The target is a TlpA family protein disulfide reductase from Ignavibacteria.

Target sequence: MKMSPIYILFINLTFNLCIYAQSDEPFIEGEKLEFEISDLYGNTVTSTDSIFNSKVIYITLWGTWCPPCISEIPTLINIHNKYLNDGLVIAAIAFETDVKAELRHEWLLKFIEEQKINYLVLDGGTPKNFEKVFPSIKNVEGLPVEILISRSGKVKVIRNSYGYSEVWAGRLEQEIKTLLKAKWIQ

Starting minibinder sequence: MLVEEFKKLPDSEKLFFMAKAYKEDPELAKRYRKFQAENPLGFDAEEYVEAILAFFLDYMKEKKAKQ

Modelled complex:
Amino acid sequence: MKMSPIYILFINLTFNLCIYAQSDEPFIEGEKLEFEISDLYGNTVTSTDSIFNSKVIYITLWGTWCPPCISEIPTLINIHNKYLNDGLVIAAIAFETDVKAELRHEWLLKFIEEQKINYLVLDGGTPKNFEKVFPSIKNVEGLPVEILISRSGKVKVIRNSYGYSEVWAGRLEQEIKTLLKAKWIQ
Amino acid sequence: MLVEEFKKLPDSEKLFFMAKAYKEDPELAKRYRKFQAENPLGFDAEEYVEAILAFFLDYMKEKKAKQ
């Protein structure tokens, strides 16, 4: 029987093939999330780059084809502006459908300018590339997916965000504030 | 935008139009959230993008038919 490792751990406790629709299940807390992803200018950005050193990192997995992802953008811009100098990095990893990176980058740069996005945007490749980039993320119901990482590089949250709501925005800001205030032992 | 004009757009422009429509049309946003809950994203997102485009096309046809 072929089953993913996360589903073997989780699904053997369930009797329902619709487990994806019921899953709000977690990430593996405390695990480091490693990534190596292109920016929109042909450079490689890795999770170990100095821009992430001792930062609280908010990652959103999104795409311009994802209407609820778009609805979150004003809140993310506001949070970025508010907490950038406190050690927050927002990294939006886009999954666009064009197989040619140059076309994805051209489109994303146009979209960024139009939406006035001022946080980091990276190219995750096509949506099919998702599993290659984030092999430890399972049970997603679609995009957007949010990932919150502590200053020590440990994953604290992986979940679907489902687009803008006051509840989502308030919870997210509080979680970020809490992580920003956490003591960092060098 | 007319249905036939939408169908002729390159895929990237179709997706951009949908994102704008989601922001500007509360009824579309409500129905999309229901659609998304009933059609969770798999690892083959090309199939999912095709489903999103079909959903949106059906919405446009339904909206036109009510006019």

All structures here, and all verdicts on whether a swap helps, hurts or preserves binding, are computed rather than measured.

The first trial makes R33L+F43Y, in the binder's helix 3 and the loop after it. The starting design has no reliable placement on the target, so neither old residue has known contacts. Is the variant predicted to be a stronger binder than the start, or a weaker one?

A weaker one, and the start remains the best design so far. The variant cannot be placed either, so contacts offer no explanation.

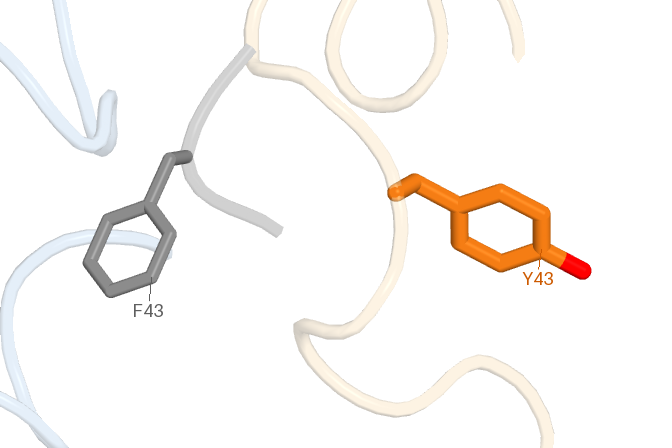
F43Y, with the old side chain gray and the new one orange; target residues, blue in these close-ups, are too distant to appear here. These views use one predicted model apiece and draw its polar contacts as dashes; the discussion ignores those that don't recur across predictions.

F16Q+Y22N replaces two aromatic residues of binder helix 2, both without known partners, with polar amides. How is the computed favourability of binding affected?

It is about the same, and the swaps are dropped. The binder's position stays uncertain, so this says little about either ring's value in a formed interface.

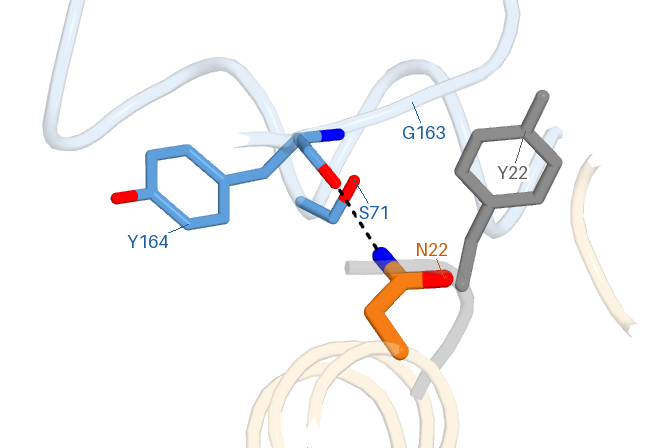
Y22N near target S71, G163 and Y164, with the old binder overlaid on the new pose.

L41I+V49I exchanges similar hydrophobic residues in the binder's loop and helix 4, where contacts are likewise undefined. In what direction, if any, does predicted binding move?

It stays roughly put, and the start is kept. These conservative swaps leave the binding mode unresolved.

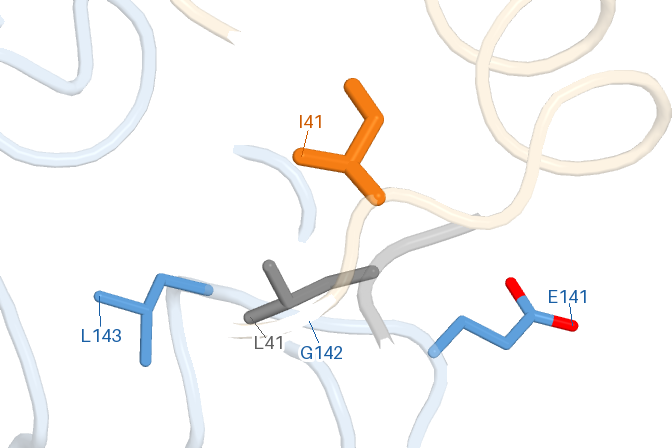
L41I beside target E141, G142 and L143.

F43R puts a positive charge in place of the binder's loop phenylalanine, which has no established partner. Does it push the expected affinity up or down?

Neither, it seems, and it is not carried forward. The arginine grazes target K128, apparently too lightly to matter.

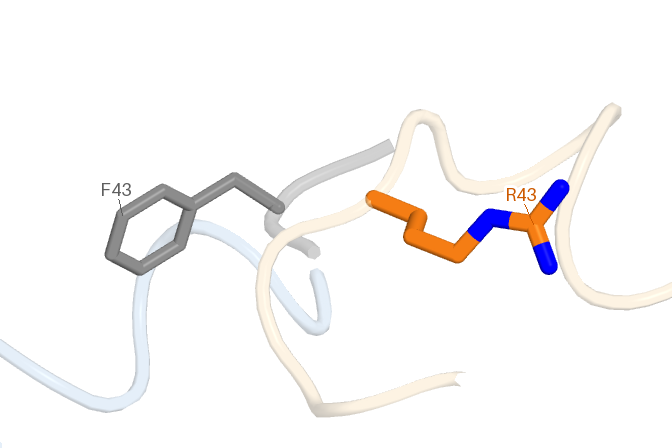
F43R, with the old binder overlaid on the new pose and no target residue near enough to draw.

L41N+V49M makes the binder's loop more polar and lengthens a helix 4 side chain, again with no old contacts to go by. Is the target predicted to be bound less tightly?

Yes, less tightly, so the start stays. With no trustworthy model of the complex, the cause is unclear.

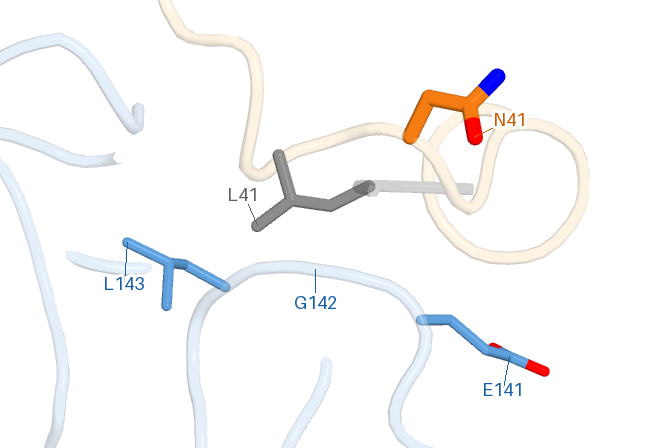
L41N beside target E141, G142 and L143.

Y32F+L41R removes a hydroxyl from binder helix 3 and adds a charge to the loop, at positions with undetermined partners. What happens to modelled binding?

It gets weaker, and both swaps are discarded. The binder still finds no definite site, and neither swap can be blamed alone.

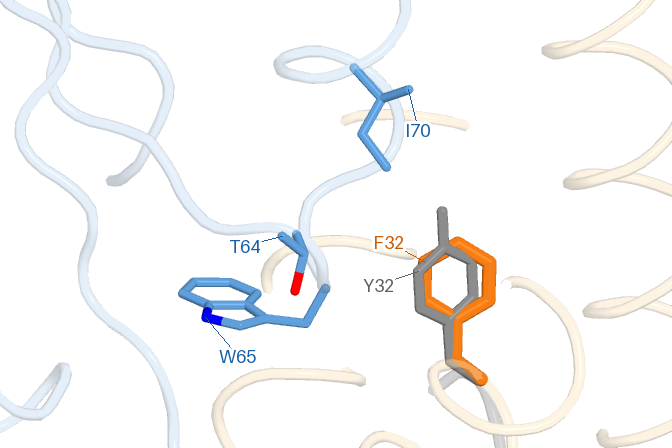
Y32F with target T64, W65 and I70, the old binder overlaid on the new pose.

F43I trades the binder's loop ring, its contacts unknown, for a branched aliphatic side chain. Which better describes the prediction: a stronger binder than the best design so far, or a weaker one?

Neither; it is predicted to bind about equally, and the start is retained. Like arginine at this position, isoleucine only brushes target K128.

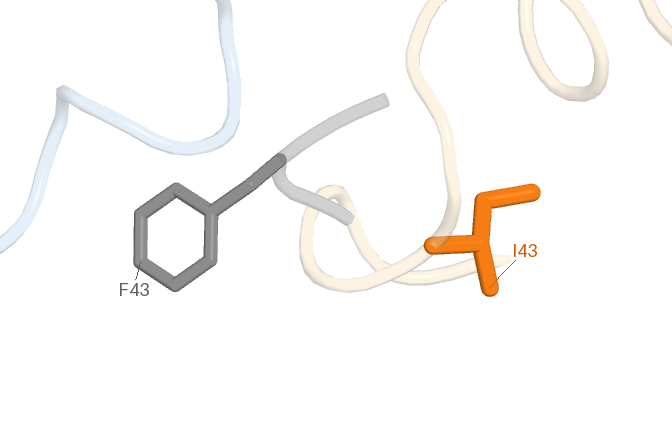
F43I, with the old binder overlaid on the new pose and no target residue within range.

P40E+L41Y puts an acid and an aromatic residue at neighbouring binder loop positions that have no assigned contacts. How does the computed favourability of binding respond?

It goes down, and the pair is dropped. Losing proline might loosen the loop, but without a dependable placement that is only a guess.

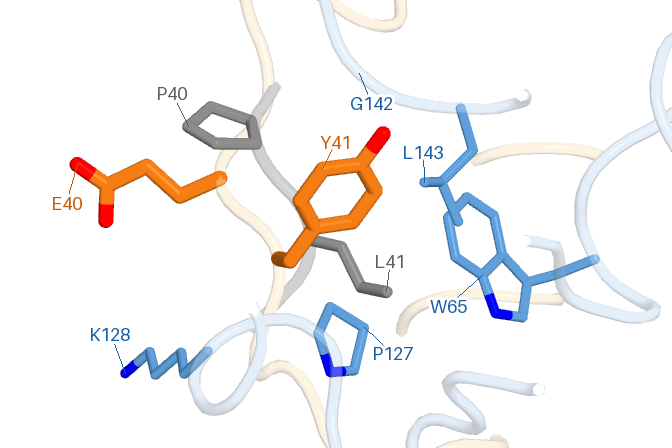
P40E+L41Y with target W65, P127, K128, G142 and L143, the old binder overlaid on the new pose.

R33L+Q36W turns two polar residues of binder helix 3, neither with a known partner, into hydrophobic ones. Which way, if at all, does predicted binding move?

Downward, so the start stays. The added hydrophobic surface does not settle the binder anywhere, and no contacts account for the loss.

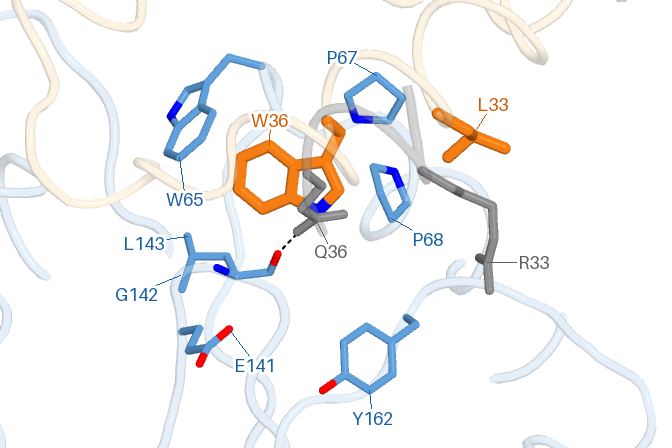
R33L+Q36W with target W65, P67, P68, E141, G142, L143 and Y162.

F16R replaces a ring of uncertain role in binder helix 2 with a long, charged side chain. Would you expect it to push affinity up or down?

Neither direction, by prediction, and it is not kept. The complex remains too uncertain to show what the arginine touches.

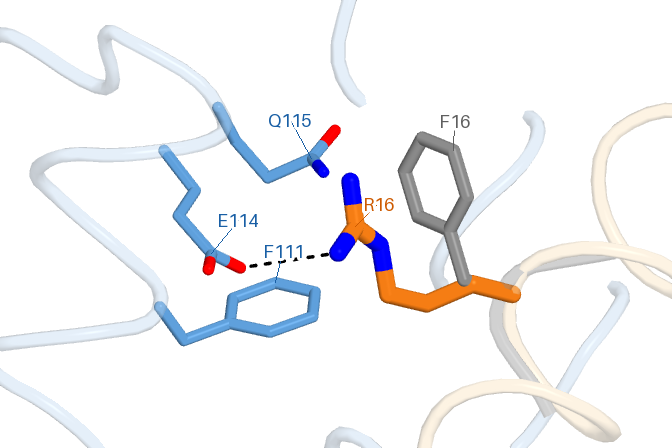
F16R near target F111, E114 and Q115, the old binder overlaid on the new pose.

Q36W now comes alone, with the binder glutamine's contacts still unknown. Is the target expected to be held less tightly?

Yes, less tightly, and the start remains. Tryptophan here is harmful even without R33L, although the unresolved complex does not show why.

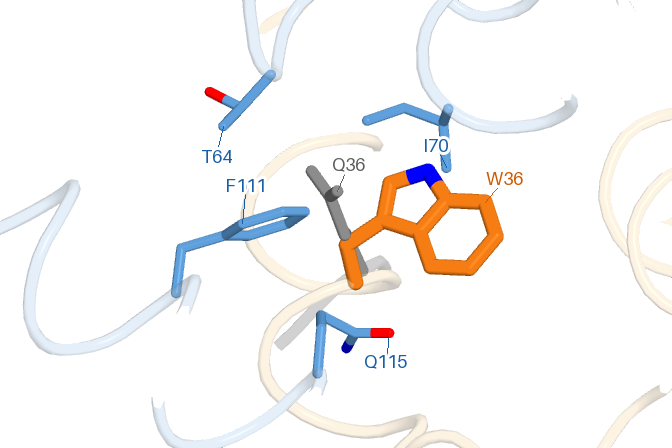
Q36W with target T64, I70, F111 and Q115, the old binder overlaid on the new pose.

K23R keeps a positive charge on binder helix 2, where the lysine has no defined partner. What happens to predicted binding with this swap?

It improves greatly, and this becomes the best design so far. The binder now has a defined position, with R23 hydrogen-bonding to the backbone of target S71 and resting against target P74 and Y164. Arginine's flat guanidinium group offers more hydrogen-bond donors and a broader packing surface than lysine's amine, which probably lets it anchor the helix.

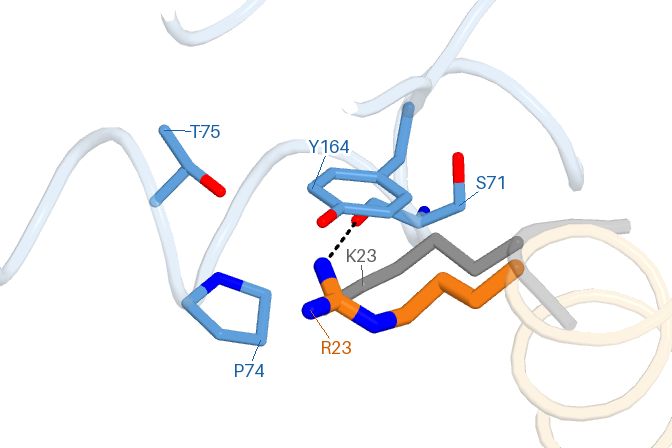
K23R among target S71, P74, T75 and Y164, the old binder overlaid on the new pose.

S12R+Q36R is made on the K23R design. In binder helix 2, S12 skims target W107, while in helix 3, Q36 hydrogen-bonds to the backbone of target L143. Is the variant modelled as a stronger binder or a weaker one?

A far stronger one in the model, and both swaps are carried forward. Binder R12 lies against target W107. Binder R36 keeps the L143 bond, adds one to the backbone of target S161, forms a salt bridge with target E141 and leans on target Y162. The backbones of binder G42 and target E141 also form a hydrogen bond. Longer reach and arginine's fit with aromatic rings and oxygen atoms probably help, but the credit cannot be divided between the swaps.

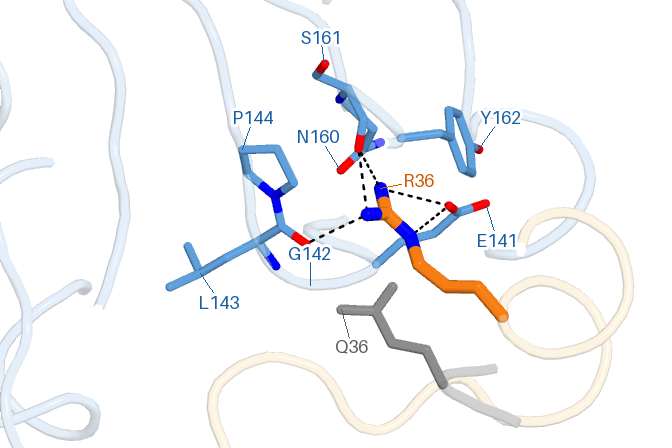
Q36R with target E141 through P144 and N160 through Y162.

L41F enlarges a binder loop residue that makes only glancing contact with target E141. How is the predicted thermodynamic favourability of binding affected?

It goes down sharply, so leucine stays. Binder F41 forms a backbone-to-backbone hydrogen bond with target E141, and binder R36 gains contact with target G142. These gains do not explain the loss, and they show that extra contacts need not make a better design.

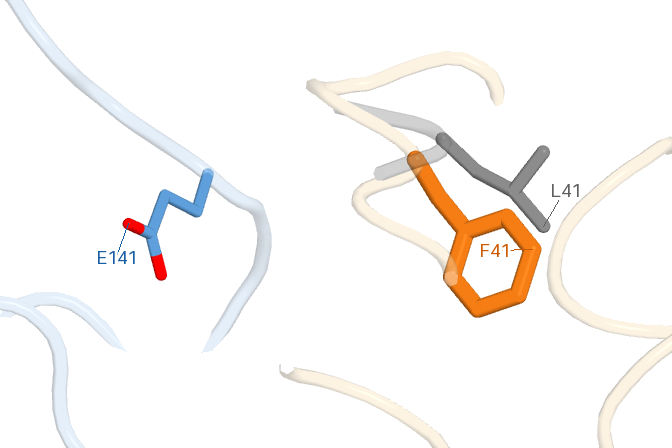
L41F beside target E141.

Y22M+E46A changes binder helices 2 and 4. Binder Y22 touches target P68, S71, Y162 and G163 and hydrogen-bonds to the Y162 backbone, while binder E46 has no lasting target contact. In what direction, if any, does computed binding move?

Upward, and both swaps join the best design so far. Binder M22 nestles against target P67 and P68, while A46 has no steady partner. Binder Y32 gains contact with target Y162, and binder P40 with target E141. Binder R36 trades its hydrogen bond to the target S161 backbone for one to the E141 backbone, and binder G42 loses its bond to E141. Flexible, nonpolar methionine may suit the proline pair, but alanine could also help by stabilising its helix or removing a negative charge.

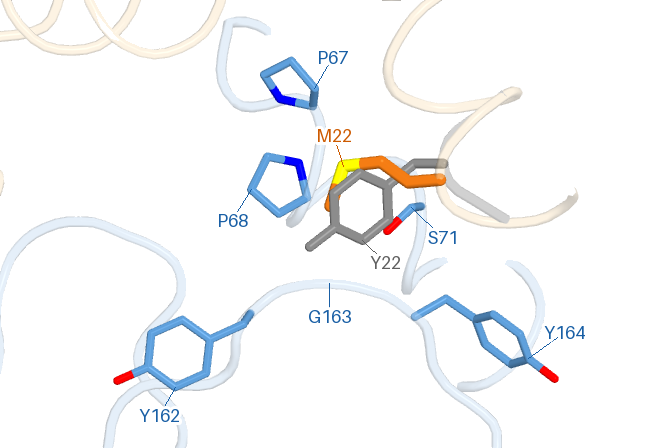
Y22M among target P67, P68, S71, Y162, G163 and Y164.

A19M lengthens a small residue of binder helix 2 that sits against target P67 and I70. Is the target predicted to be bound less tightly afterwards?

Yes, far less tightly, and alanine is kept. Methionine retains both contacts and reaches target S71, but binder F16 loses target I70 and F111, and binder F43 loses target V145. The larger side chain probably acts as a wedge, lifting other hydrophobic residues away.

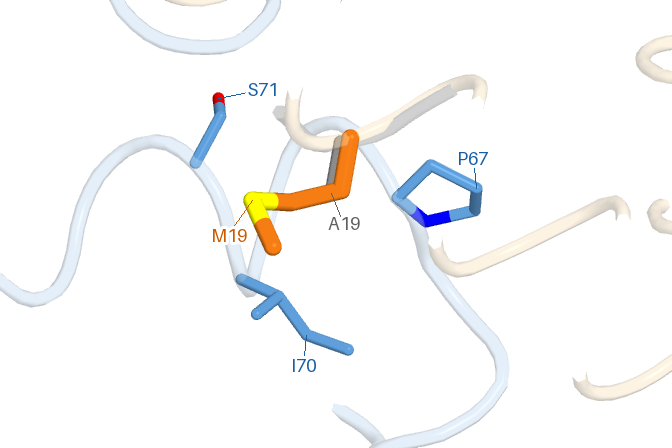
A19M beside target P67, I70 and S71.

R23K+R36V replaces two binder arginines. R23 now hydrogen-bonds to target T75 and the S71 backbone and touches target P74 and Y164. R36 bonds to the backbones of target E141 and L143 and lies against target Y162. What happens to expected binding?

It gets much weaker, so both arginines stay. Binder K23 keeps the packing but neither hydrogen bond, and V36 scarcely reaches target E141. Binder L41 also loses a backbone bond to target G142, and binder F43 loses target V145. The missing hydrogen bonds are a likely cause. The earlier K23R result suggests that lysine contributes to the loss, while valine's share is not isolated.

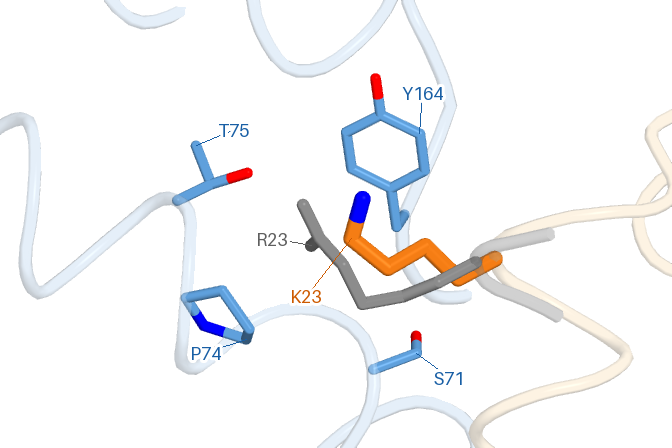
R23K among target S71, P74, T75 and Y164.

M22V shortens the binder residue that covers target P67 and P68. Does the prediction make this a stronger binder than the best design so far, or a weaker one?

A weaker one, and methionine stays. Valine touches target S71 instead of the prolines, although binder I52 picks up target P68. Valine probably lacks the reach to cover the pair, and its branching near the backbone is less suited to a helix.

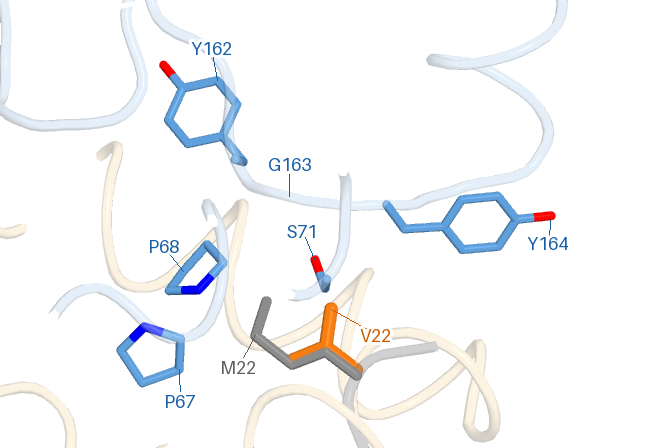
M22V among target P67, P68, S71, Y162, G163 and Y164.

The best design overall carries S12R+Y22M+K23R+Q36R+E46A. It is predicted to bind far better than the start, with a confidently modelled interface.

Final sequence: MLVEEFKKLPDREKLFFMAKAMREDPELAKRYRKFRAENPLGFDAAEYVEAILAFFLDYMKEKKAKQ

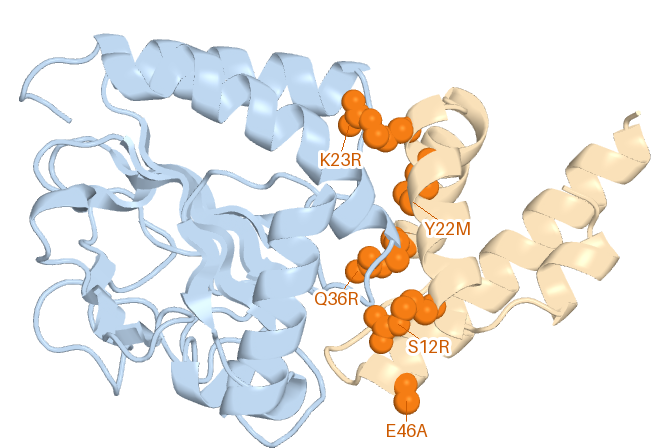
The whole final complex, with the target pale blue, the binder pale orange and the side chains that differ from the start as orange spheres.

Against this target, the predictions favour a hydrophobic centre with an arginine anchor on each of binder helices 2 and 3. The centre covers the target from W65 to I70, using binder L15, F16, M18, A19 and M22 from helix 2, Y32 from helix 3, and A45, Y48, V49 and I52 from helix 4. Size matters here: position 19 favours small alanine over methionine, whereas position 22 favours long methionine over valine. Several of the others are untested and supported only by their modelled contacts.

The best-supported anchor is binder R23, which combines hydrogen bonds to target S71 and T75 with packing against P74 and Y164. Binder R36 similarly reaches the target backbone at E141 and L143 beside Y162, though its benefit is seen only together with binder R12 on target W107. In the binder's loop, P40 and L41 follow target E141 and G142, while F43 meets a hydrophobic patch that includes target F130, V140, L143 and V145.

The predictions argue against added bulk at binder position 19, valine at 22, tryptophan at 36, phenylalanine at 41, and giving up the arginines at 23 and 36.